User: The target is a LytR family transcriptional regulator from Bacillota, possibly just one domain of it. Where does this 79-residue minibinder sit on it?

Target: MKLEINIDPNIKETMIKVFAESMNNDVKLVQSILELSSVNRIVGLKNEEILLLEPNDIIRFFTNDKKVFAQTMRDEYLVRLRMYDLEERFRSTTFIRISQGELINLDYVKRLDLSYKGTIALEFKTGDISYVSRRSLKNFKKVLGI

Starting binder: NAAKARIRREYKAAMQAEWARFGRFHDGYMARRDELRESGELTAEAEAELEAALAAGFKRHYRGYQRLLDDYQERMRRQ

A model of the two together, with the target as the first chain:
Amino acid sequence: MKLEINIDPNIKETMIKVFAESMNNDVKLVQSILELSSVNRIVGLKNEEILLLEPNDIIRFFTNDKKVFAQTMRDEYLVRLRMYDLEERFRSTTFIRISQGELINLDYVKRLDLSYKGTIALEFKTGDISYVSRRSLKNFKKVLGI
Amino acid sequence: NAAKARIRREYKAAMQAEWARFGRFHDGYMARRDELRESGELTAEAEAELEAALAAGFKRHYRGYQRLLDDYQERMRRQ
């Protein structure tokens, strides 16, 4: 299977064309790759370096000083997407909005703590703790079926 | 009073056991997810099954913890 990339500033819409004699394994592979890649990778910035972050490796997105960060097990990276855009992108995934400033991945929540009145505390694999805001609590419970 | 201290110790122990039970569940969930991802078998169907299992696990954790909290509060009220 050969790949050709043609860059032309006059192109209005990026397209993929697949030329094959039949619906063979190469065509099926390309279809499978495109389906798996439908979830956008997240561009993270740290120390003038650019990384492509896999959503499965992201513990949470959080705001700090009007900037959005993605936390992984290794580090925290600046993200140039707004929290609203991230929430929409990750709707119907293991990510859930728990406050105006936090979108967390349930894959990294190792336990709940219900000892606090009027909220649910989430303890992450890292040992960090976050709290579901009063405004987010109803939706959080609905998403989990609780 | 000695009755209240005993109730608090028993609640703390039960809460730690519930956290350990959920921790074991969640470790198993993550191990299964990582296995499927590494083998290239993390299909859309497998992801849906894992997400359902995770949600069910959190639901059981919430309910188990809530029962412990309700029991603790009732026992403390009776003192």
């Amino acid at each position: 299977m050969k790949l050709e990339i043609n860059i032309d500033p006059n192109i209005k819409e990026t397209m993929i064309k697949v030329f094959a004699e039949s619906m063979n394994n190469d065509v099926k592979l390309v279809q499978s790759i495109l389906e798996l890649s439908s979830v956008n990778r997240i561009v993270g910035l740290k120390n003038e370096e650019i990384l492509l972050l896999e959503p499965n490796d992201i513990i949470r997105f959080f705001t700090n000083d009007k900037k959005v960060f993605a936390q992984t097990m290794r580090d925290e990276y600046l993200v140039r997407l707004r929290m609203y855009d991230l929430e929409e992108r990750f709707r119907s995934t293991t990510f859930i909005r728990i406050s105006q400033g936090e979108l967390i991945n349930l894959d990294y929540v190792k336990r709940l703590d219900l000892s606090y009145k009027g909220t649910i505390a989430l303890e992450f694999k890292t040992g960090d703790i976050s709290y579901v805001s009063r405004r987010s609590l109803k939706n959080f419970k609905k998403v989990l079926g609780i | 009073n000695a009755a209240k201290a005993r109730i608090r110790r028993e609640y703390k122990a039960a809460m730690q056991a519930e956290w350990a039970r959920f921790g074991r569940f969640h470790d198993g969930y993550m191990a299964r997810r990582d296995e499927l991802r590494e083998s290239g078998e993390l299909t859309a169907e497998a992801e849906a099954e894992l997400e359902a299992a995770l949600a069910a696990g959190f639901k059981r954790h919430y309910r188990g913890y809530q029962r412990l909290l309700d029991d603790y509060q009732e026992r403390m009220r009776r003192q």

Advisor: The site centres on target residues Leu106 to Leu114, a stretch of loop and strand flanked by Asn56, Thr94, Ile120 and the C-terminus. The binder lays two helices across it. All structures here are predictions, and the binding outcomes are computed from them, not measured.

User: Each step is compared with the parent, the best design so far. What does H61M do?

Advisor: It ranks far worse. In the parent, His61 on helix 2 lies against target Arg111 and Leu112 and hydrogen-bonds to the Leu112 backbone. The variant cannot be placed reliably, perhaps because methionine has no equivalent polar group to hold the strand.

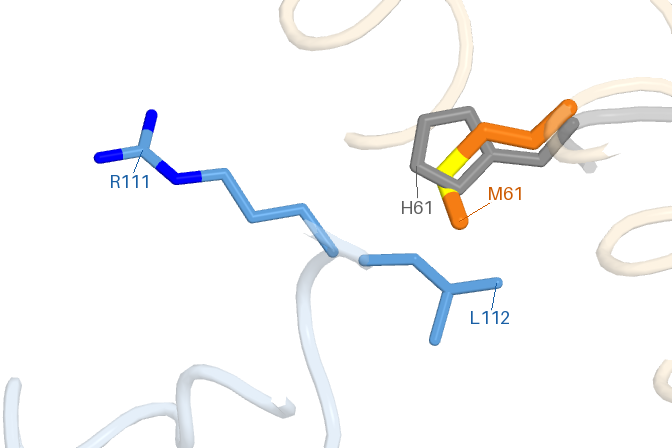
H61M overlaid on the parent's pose, with the old side chain gray, the new one orange, and target Arg111 and Leu112 blue. In every panel, a dashed line is a polar contact in that particular model; the text counts only contacts that most of the models share.

User: What about R37H, on helix 1?

Advisor: Predicted binding is much weaker. Arg37 rests against target Asn56, whereas the histidine variant has no dependable pose. A shorter, mostly neutral side chain may be unable to reach this polar patch.

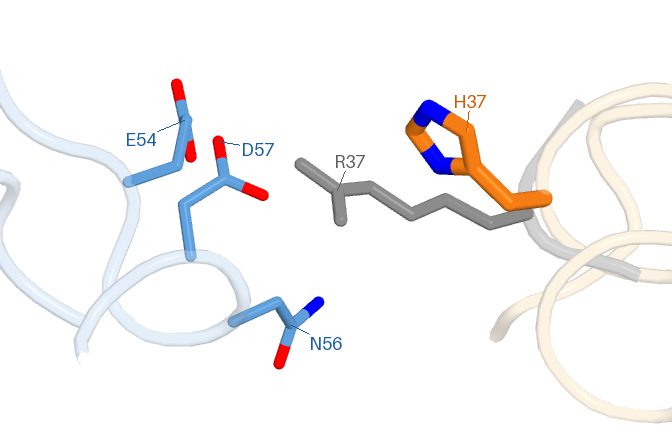
R37H overlaid on the parent's pose, near target Glu54, Asn56 and Asp57.

User: And Y62V?

Advisor: This mutation also ranks far worse. Tyr62 on helix 2 nestles among target Leu114, Ile120 and Ile146. With valine the docking is uncertain; it is hydrophobic, but probably too small to span that cluster.

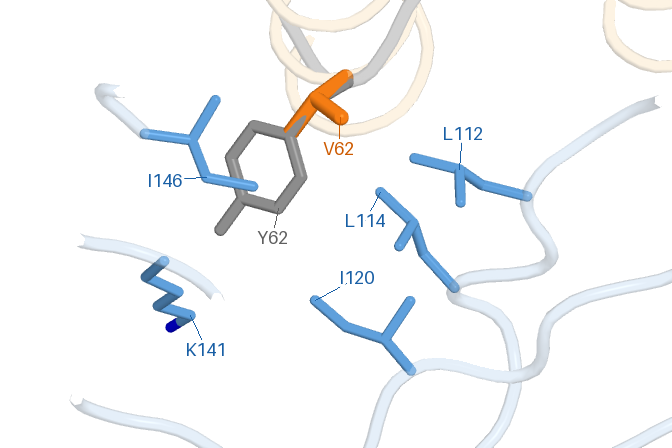
Y62V overlaid on the parent's pose, facing target Leu114, Ile120 and Ile146.

User: How does W19N fare?

Advisor: It is expected to reduce affinity. Trp19 on helix 1 covers target Arg111 and Asp113 and hydrogen-bonds to the Leu112 backbone. Asparagine only grazes Arg111, and binder Tyr29 also loses its packing against target Asp107. The indole seems to combine breadth and reach in a way a small amide cannot.

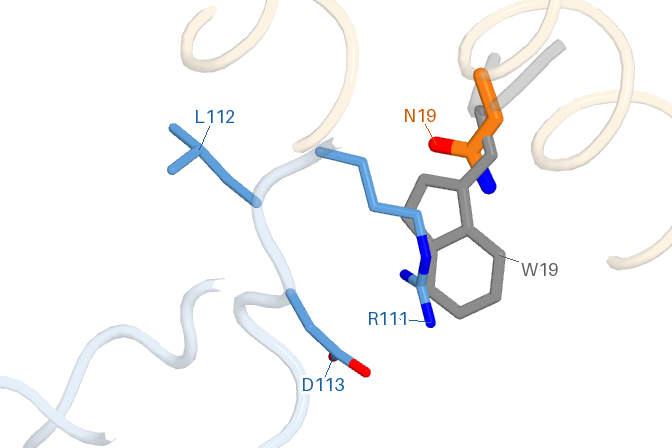
W19N beside target Arg111, Leu112 and Asp113.

User: What happens with Y29A?

Advisor: The design ranks far worse. Tyr29 on helix 1 both leans on target Asp107 and hydrogen-bonds to it. Alanine has neither ring nor hydroxyl, which may be why no convincing complex emerges.

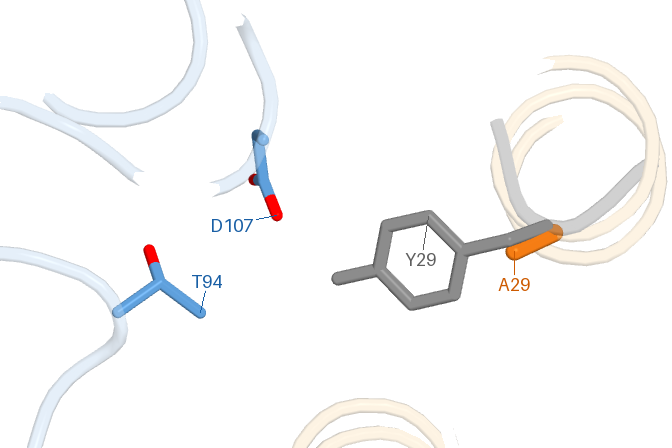
Y29A overlaid on the parent's pose, near target Thr94 and Asp107.

User: What does Y62R give?

Advisor: Much weaker predicted binding. Tyrosine's contacts with target Leu114, Ile120 and Ile146 give way to an uncertain placement. Arginine has the length valine lacks, but its flexible, charged side chain plausibly suits this greasy patch poorly.

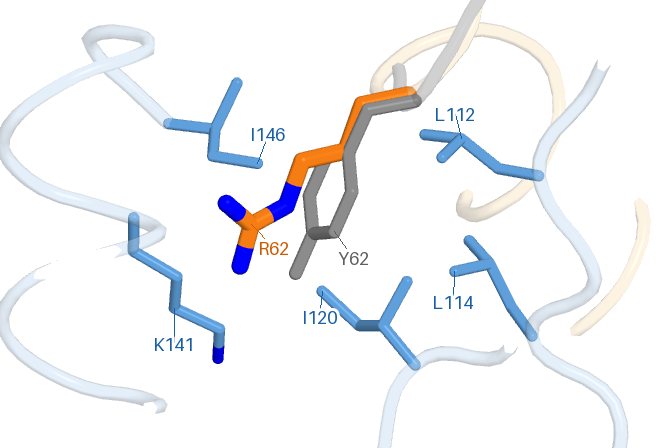
Y62R overlaid on the parent's pose, facing target Leu114, Ile120 and Ile146.

User: How about E51R?

Advisor: It ranks far better and becomes the parent. Glu51 on helix 2 only skims the target loop of Ser92, Thr93 and Thr94. Arginine settles against Ser92 and Thr93 and hydrogen-bonds to the Ser92 backbone. It is longer than glutamate and can donate to backbone carbonyls, a likely source of the gain.

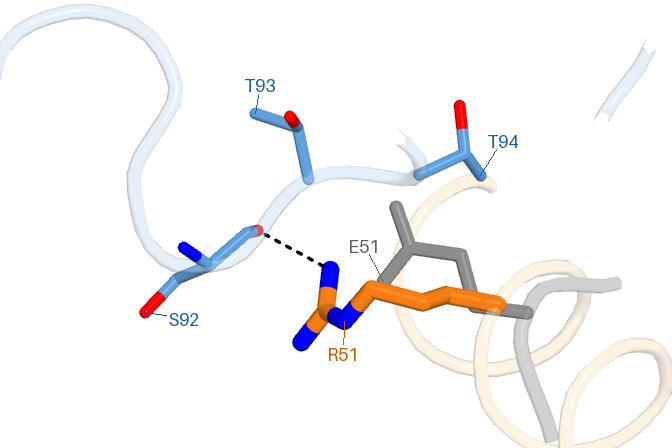
E51R beside target Ser92, Thr93 and Thr94.

User: With Arg51 carried forward, what does Y29F do?

Advisor: It is expected to reduce affinity sharply. Phenylalanine loses tyrosine's hydrogen bond to target Asp107 and hardly meets that residue, while binder Arg33 stops packing against target Asn56. Together with the alanine result, this suggests that a ring alone is insufficient and the hydroxyl matters.

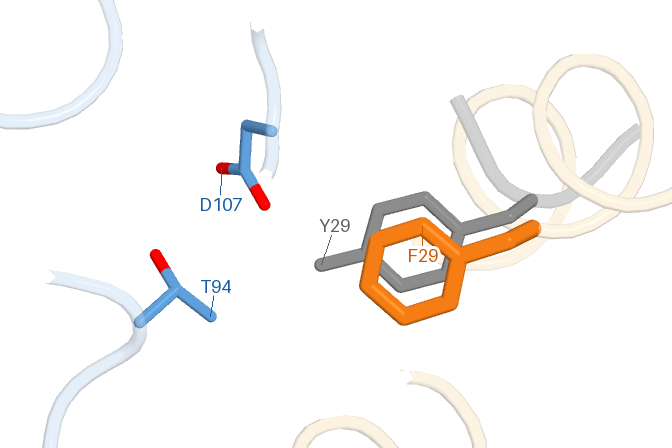
Y29F near target Thr94 and Asp107.

User: And L54F?

Advisor: This step ranks far worse. Leu54 on helix 2 fits against target Thr94 and Leu106, but the phenylalanine variant finds no trustworthy pose. The larger, rigid ring may crowd a space that leucine already fills.

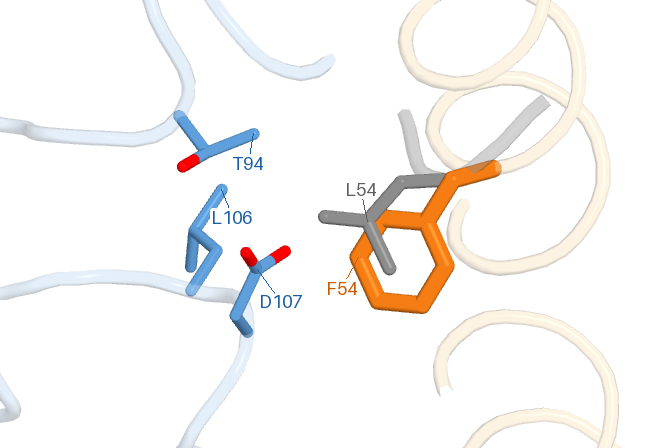
L54F overlaid on the parent's pose, near target Thr94, Leu106 and Asp107.

User: What does Y62V do in the current parent?

Advisor: Predicted binding is again much weaker. Here Tyr62 touches target Leu112 as well as Leu114, Ile120 and Ile146, and valine once more leaves the docking unresolved. Arg51 apparently cannot make up for the missing ring.

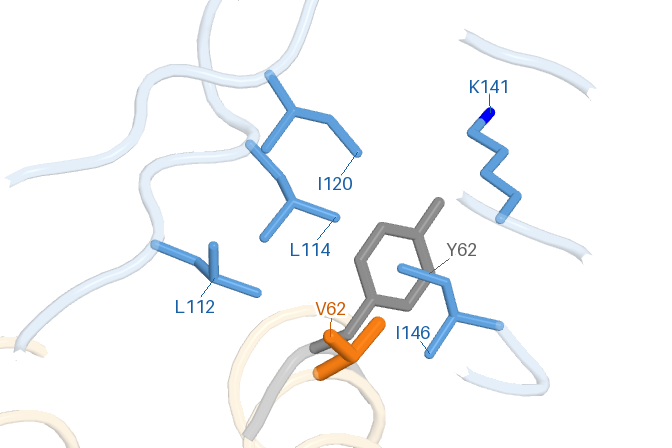
Y62V with target Leu112, Leu114, Ile120 and Ile146.

User: How does F58H compare?

Advisor: It ranks worse. Phe58 on helix 2 sits among target Leu106, Val109, Leu112 and Leu144, and histidine keeps all but Leu112. Binder His26 also loses its bond to the Leu106 backbone and its packing against Asp107, although it gains contact with target Lys110, as binder Met30 does with target Tyr108. A polar ring is probably a poorer match for this hydrophobic hollow.

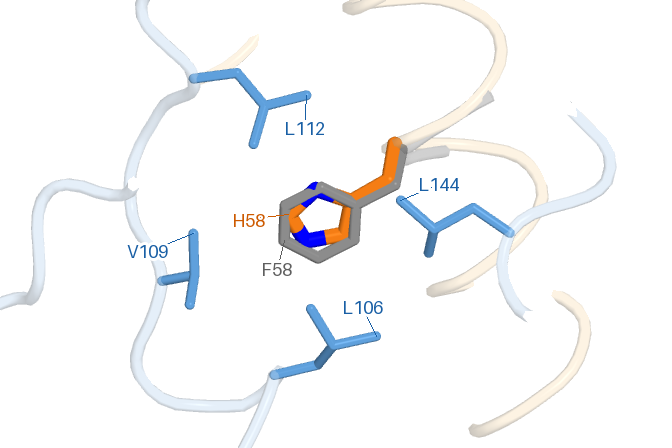
F58H among target Leu106, Val109, Leu112 and Leu144.

User: What about H26T?

Advisor: A large drop in affinity is predicted. In this parent, His26 on helix 1 rests on target Asp107 and hydrogen-bonds to the backbone of Leu106 and Asp107. Threonine bonds to target Lys125 instead. Binder Asp27 gains a salt bridge to that lysine and Met30 meets target Tyr108, but binder Lys59, His61 and Tyr62 lose packing against target Gly145, Arg111 and Ile120, respectively. The new contacts seem a poor substitute for histidine's hold on the backbone.

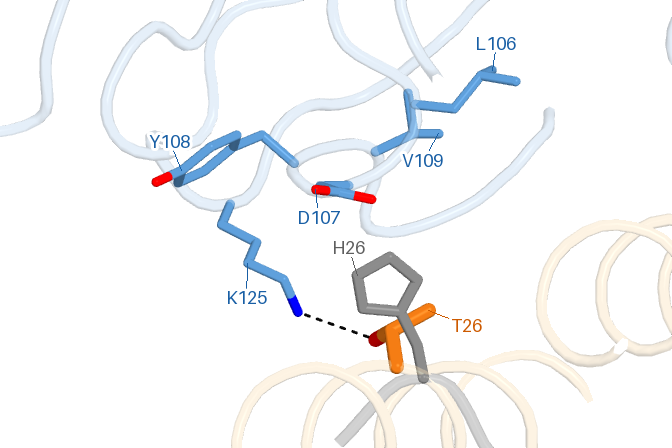
H26T with target Leu106, Asp107, Tyr108, Val109 and Lys125.

User: What happens with A55L?

Advisor: It is expected to enhance affinity, and it joins Arg51 in the new parent. Ala55 on helix 2 scarcely reaches target Val143 and Leu144. Leucine packs against Val143, and binder Arg51 adds a hydrogen bond to the target's Thr93 backbone. Covering more hydrophobic surface plausibly helps, as may the added bond.

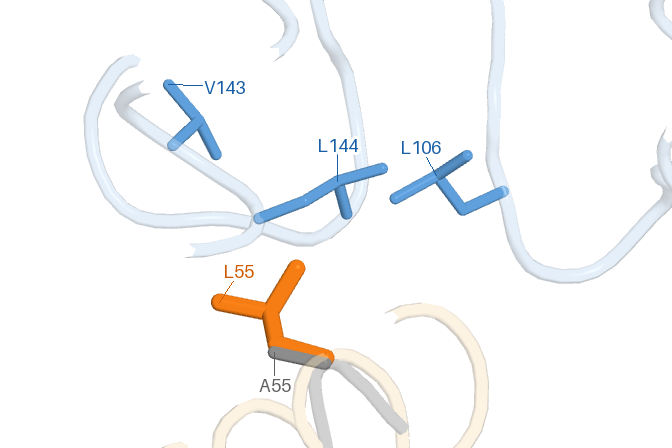
A55L near target Leu106, Val143 and Leu144.

User: And R63L?

Advisor: The ranking is essentially unchanged, so the parent stays. Arg63 on helix 2 only brushes target Gly145, and leucine makes no consistent contact. Binder Lys59 trades packing against target Ile146 for a bond to the Gly145 backbone, while Tyr62 gains packing and a hydrogen bond with target Lys141. Position 63 appears peripheral.

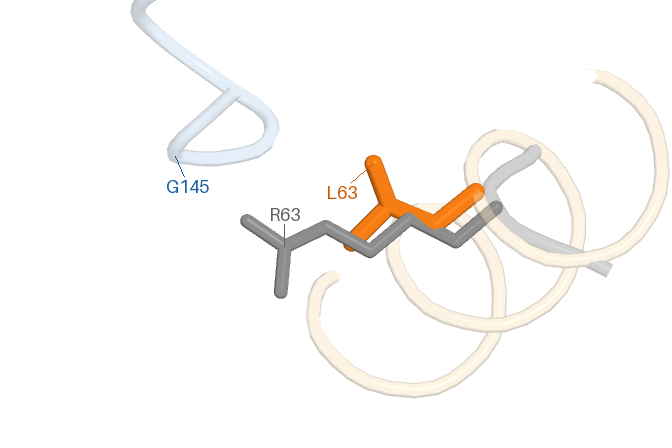
R63L near target Gly145.

User: How does Y62F fare?

Advisor: Predicted binding is about the same, and the parent keeps tyrosine. Phenylalanine retains the packing against target Leu112, Leu114, Ile120 and Ile146. Set beside valine and arginine, this suggests that position 62 needs the aromatic ring but, unlike position 29, can spare the hydroxyl.

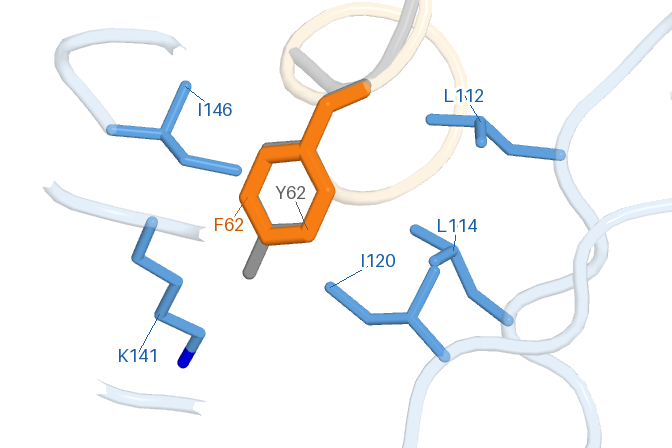
Y62F facing target Leu112, Leu114, Ile120 and Ile146.

User: What does Y65I do?

Advisor: It ranks about level with the parent and is not carried forward. Tyr65 on helix 2 lies along target Leu112, Asp113 and Leu114, hydrogen-bonding to Asp113. Isoleucine keeps only the leucine contacts, and binder Lys59 again swaps target Ile146 for the Gly145 backbone. Hydrophobic packing may be enough here.

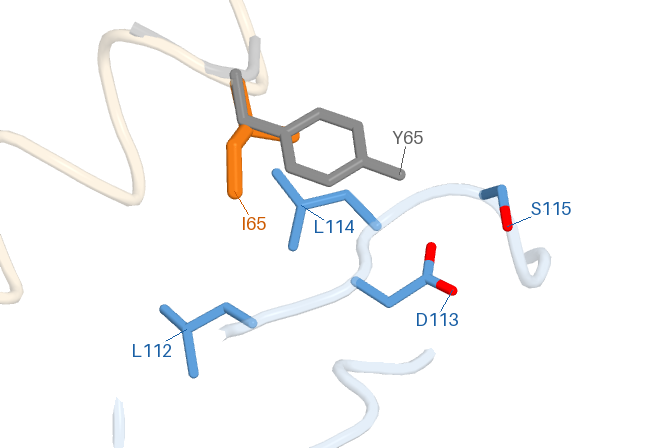
Y65I beside target Leu112, Asp113, Leu114 and Ser115.

User: Which design ranks best overall?

Advisor: The one with E51R+A55L, which ranks far better than the start and has a confidently predicted interface.

Its sequence: NAAKARIRREYKAAMQAEWARFGRFHDGYMARRDELRESGELTAEAEAELRAALLAGFKRHYRGYQRLLDDYQERMRRQ

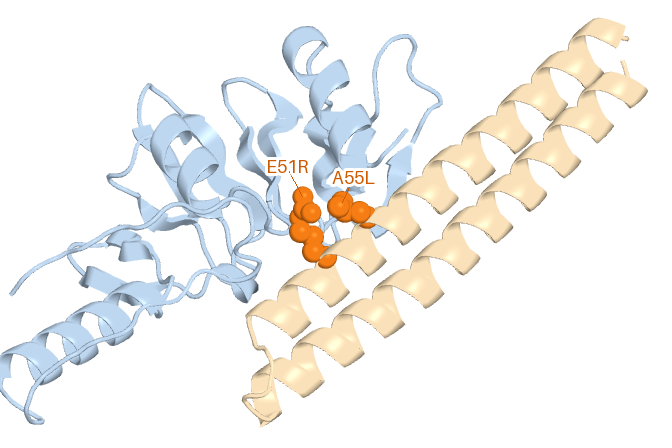
The whole final complex, with the target pale blue, the binder pale orange and the E51R+A55L side chains as orange spheres.

User: So what does this target want from a binder?

Advisor: The predictions favor hydrophobic packing from helix 2, surrounded by well-placed hydrogen bonds. That means leucine at binder positions 54 and 55, phenylalanine at 58, and tyrosine or phenylalanine at 62, together covering the target's nonpolar surface from Leu106 to the C-terminus.

They also favor side chains that bond to the target's backbone: Trp19 and His61 at Leu112, His26 at the Asp107 loop, and Arg51 at Ser92 and Thr93. Target Asp107 takes a hydrogen bond from binder Tyr29, and in the best design Arg37 reaches target Asn56 and forms a salt bridge with Asp57. Binder Phe22, Met30, Arg33 and Lys59 make contacts too, but no mutation tests them directly. Position 63 tolerates leucine, and 65 isoleucine.

The predictions argue against shrinking Trp19, Arg37 or Tyr62 substantially, removing the Tyr29 hydroxyl, giving up the backbone bonds of His26 or His61, placing a bulky ring at 54, or putting strongly polar side chains at 58 and 62.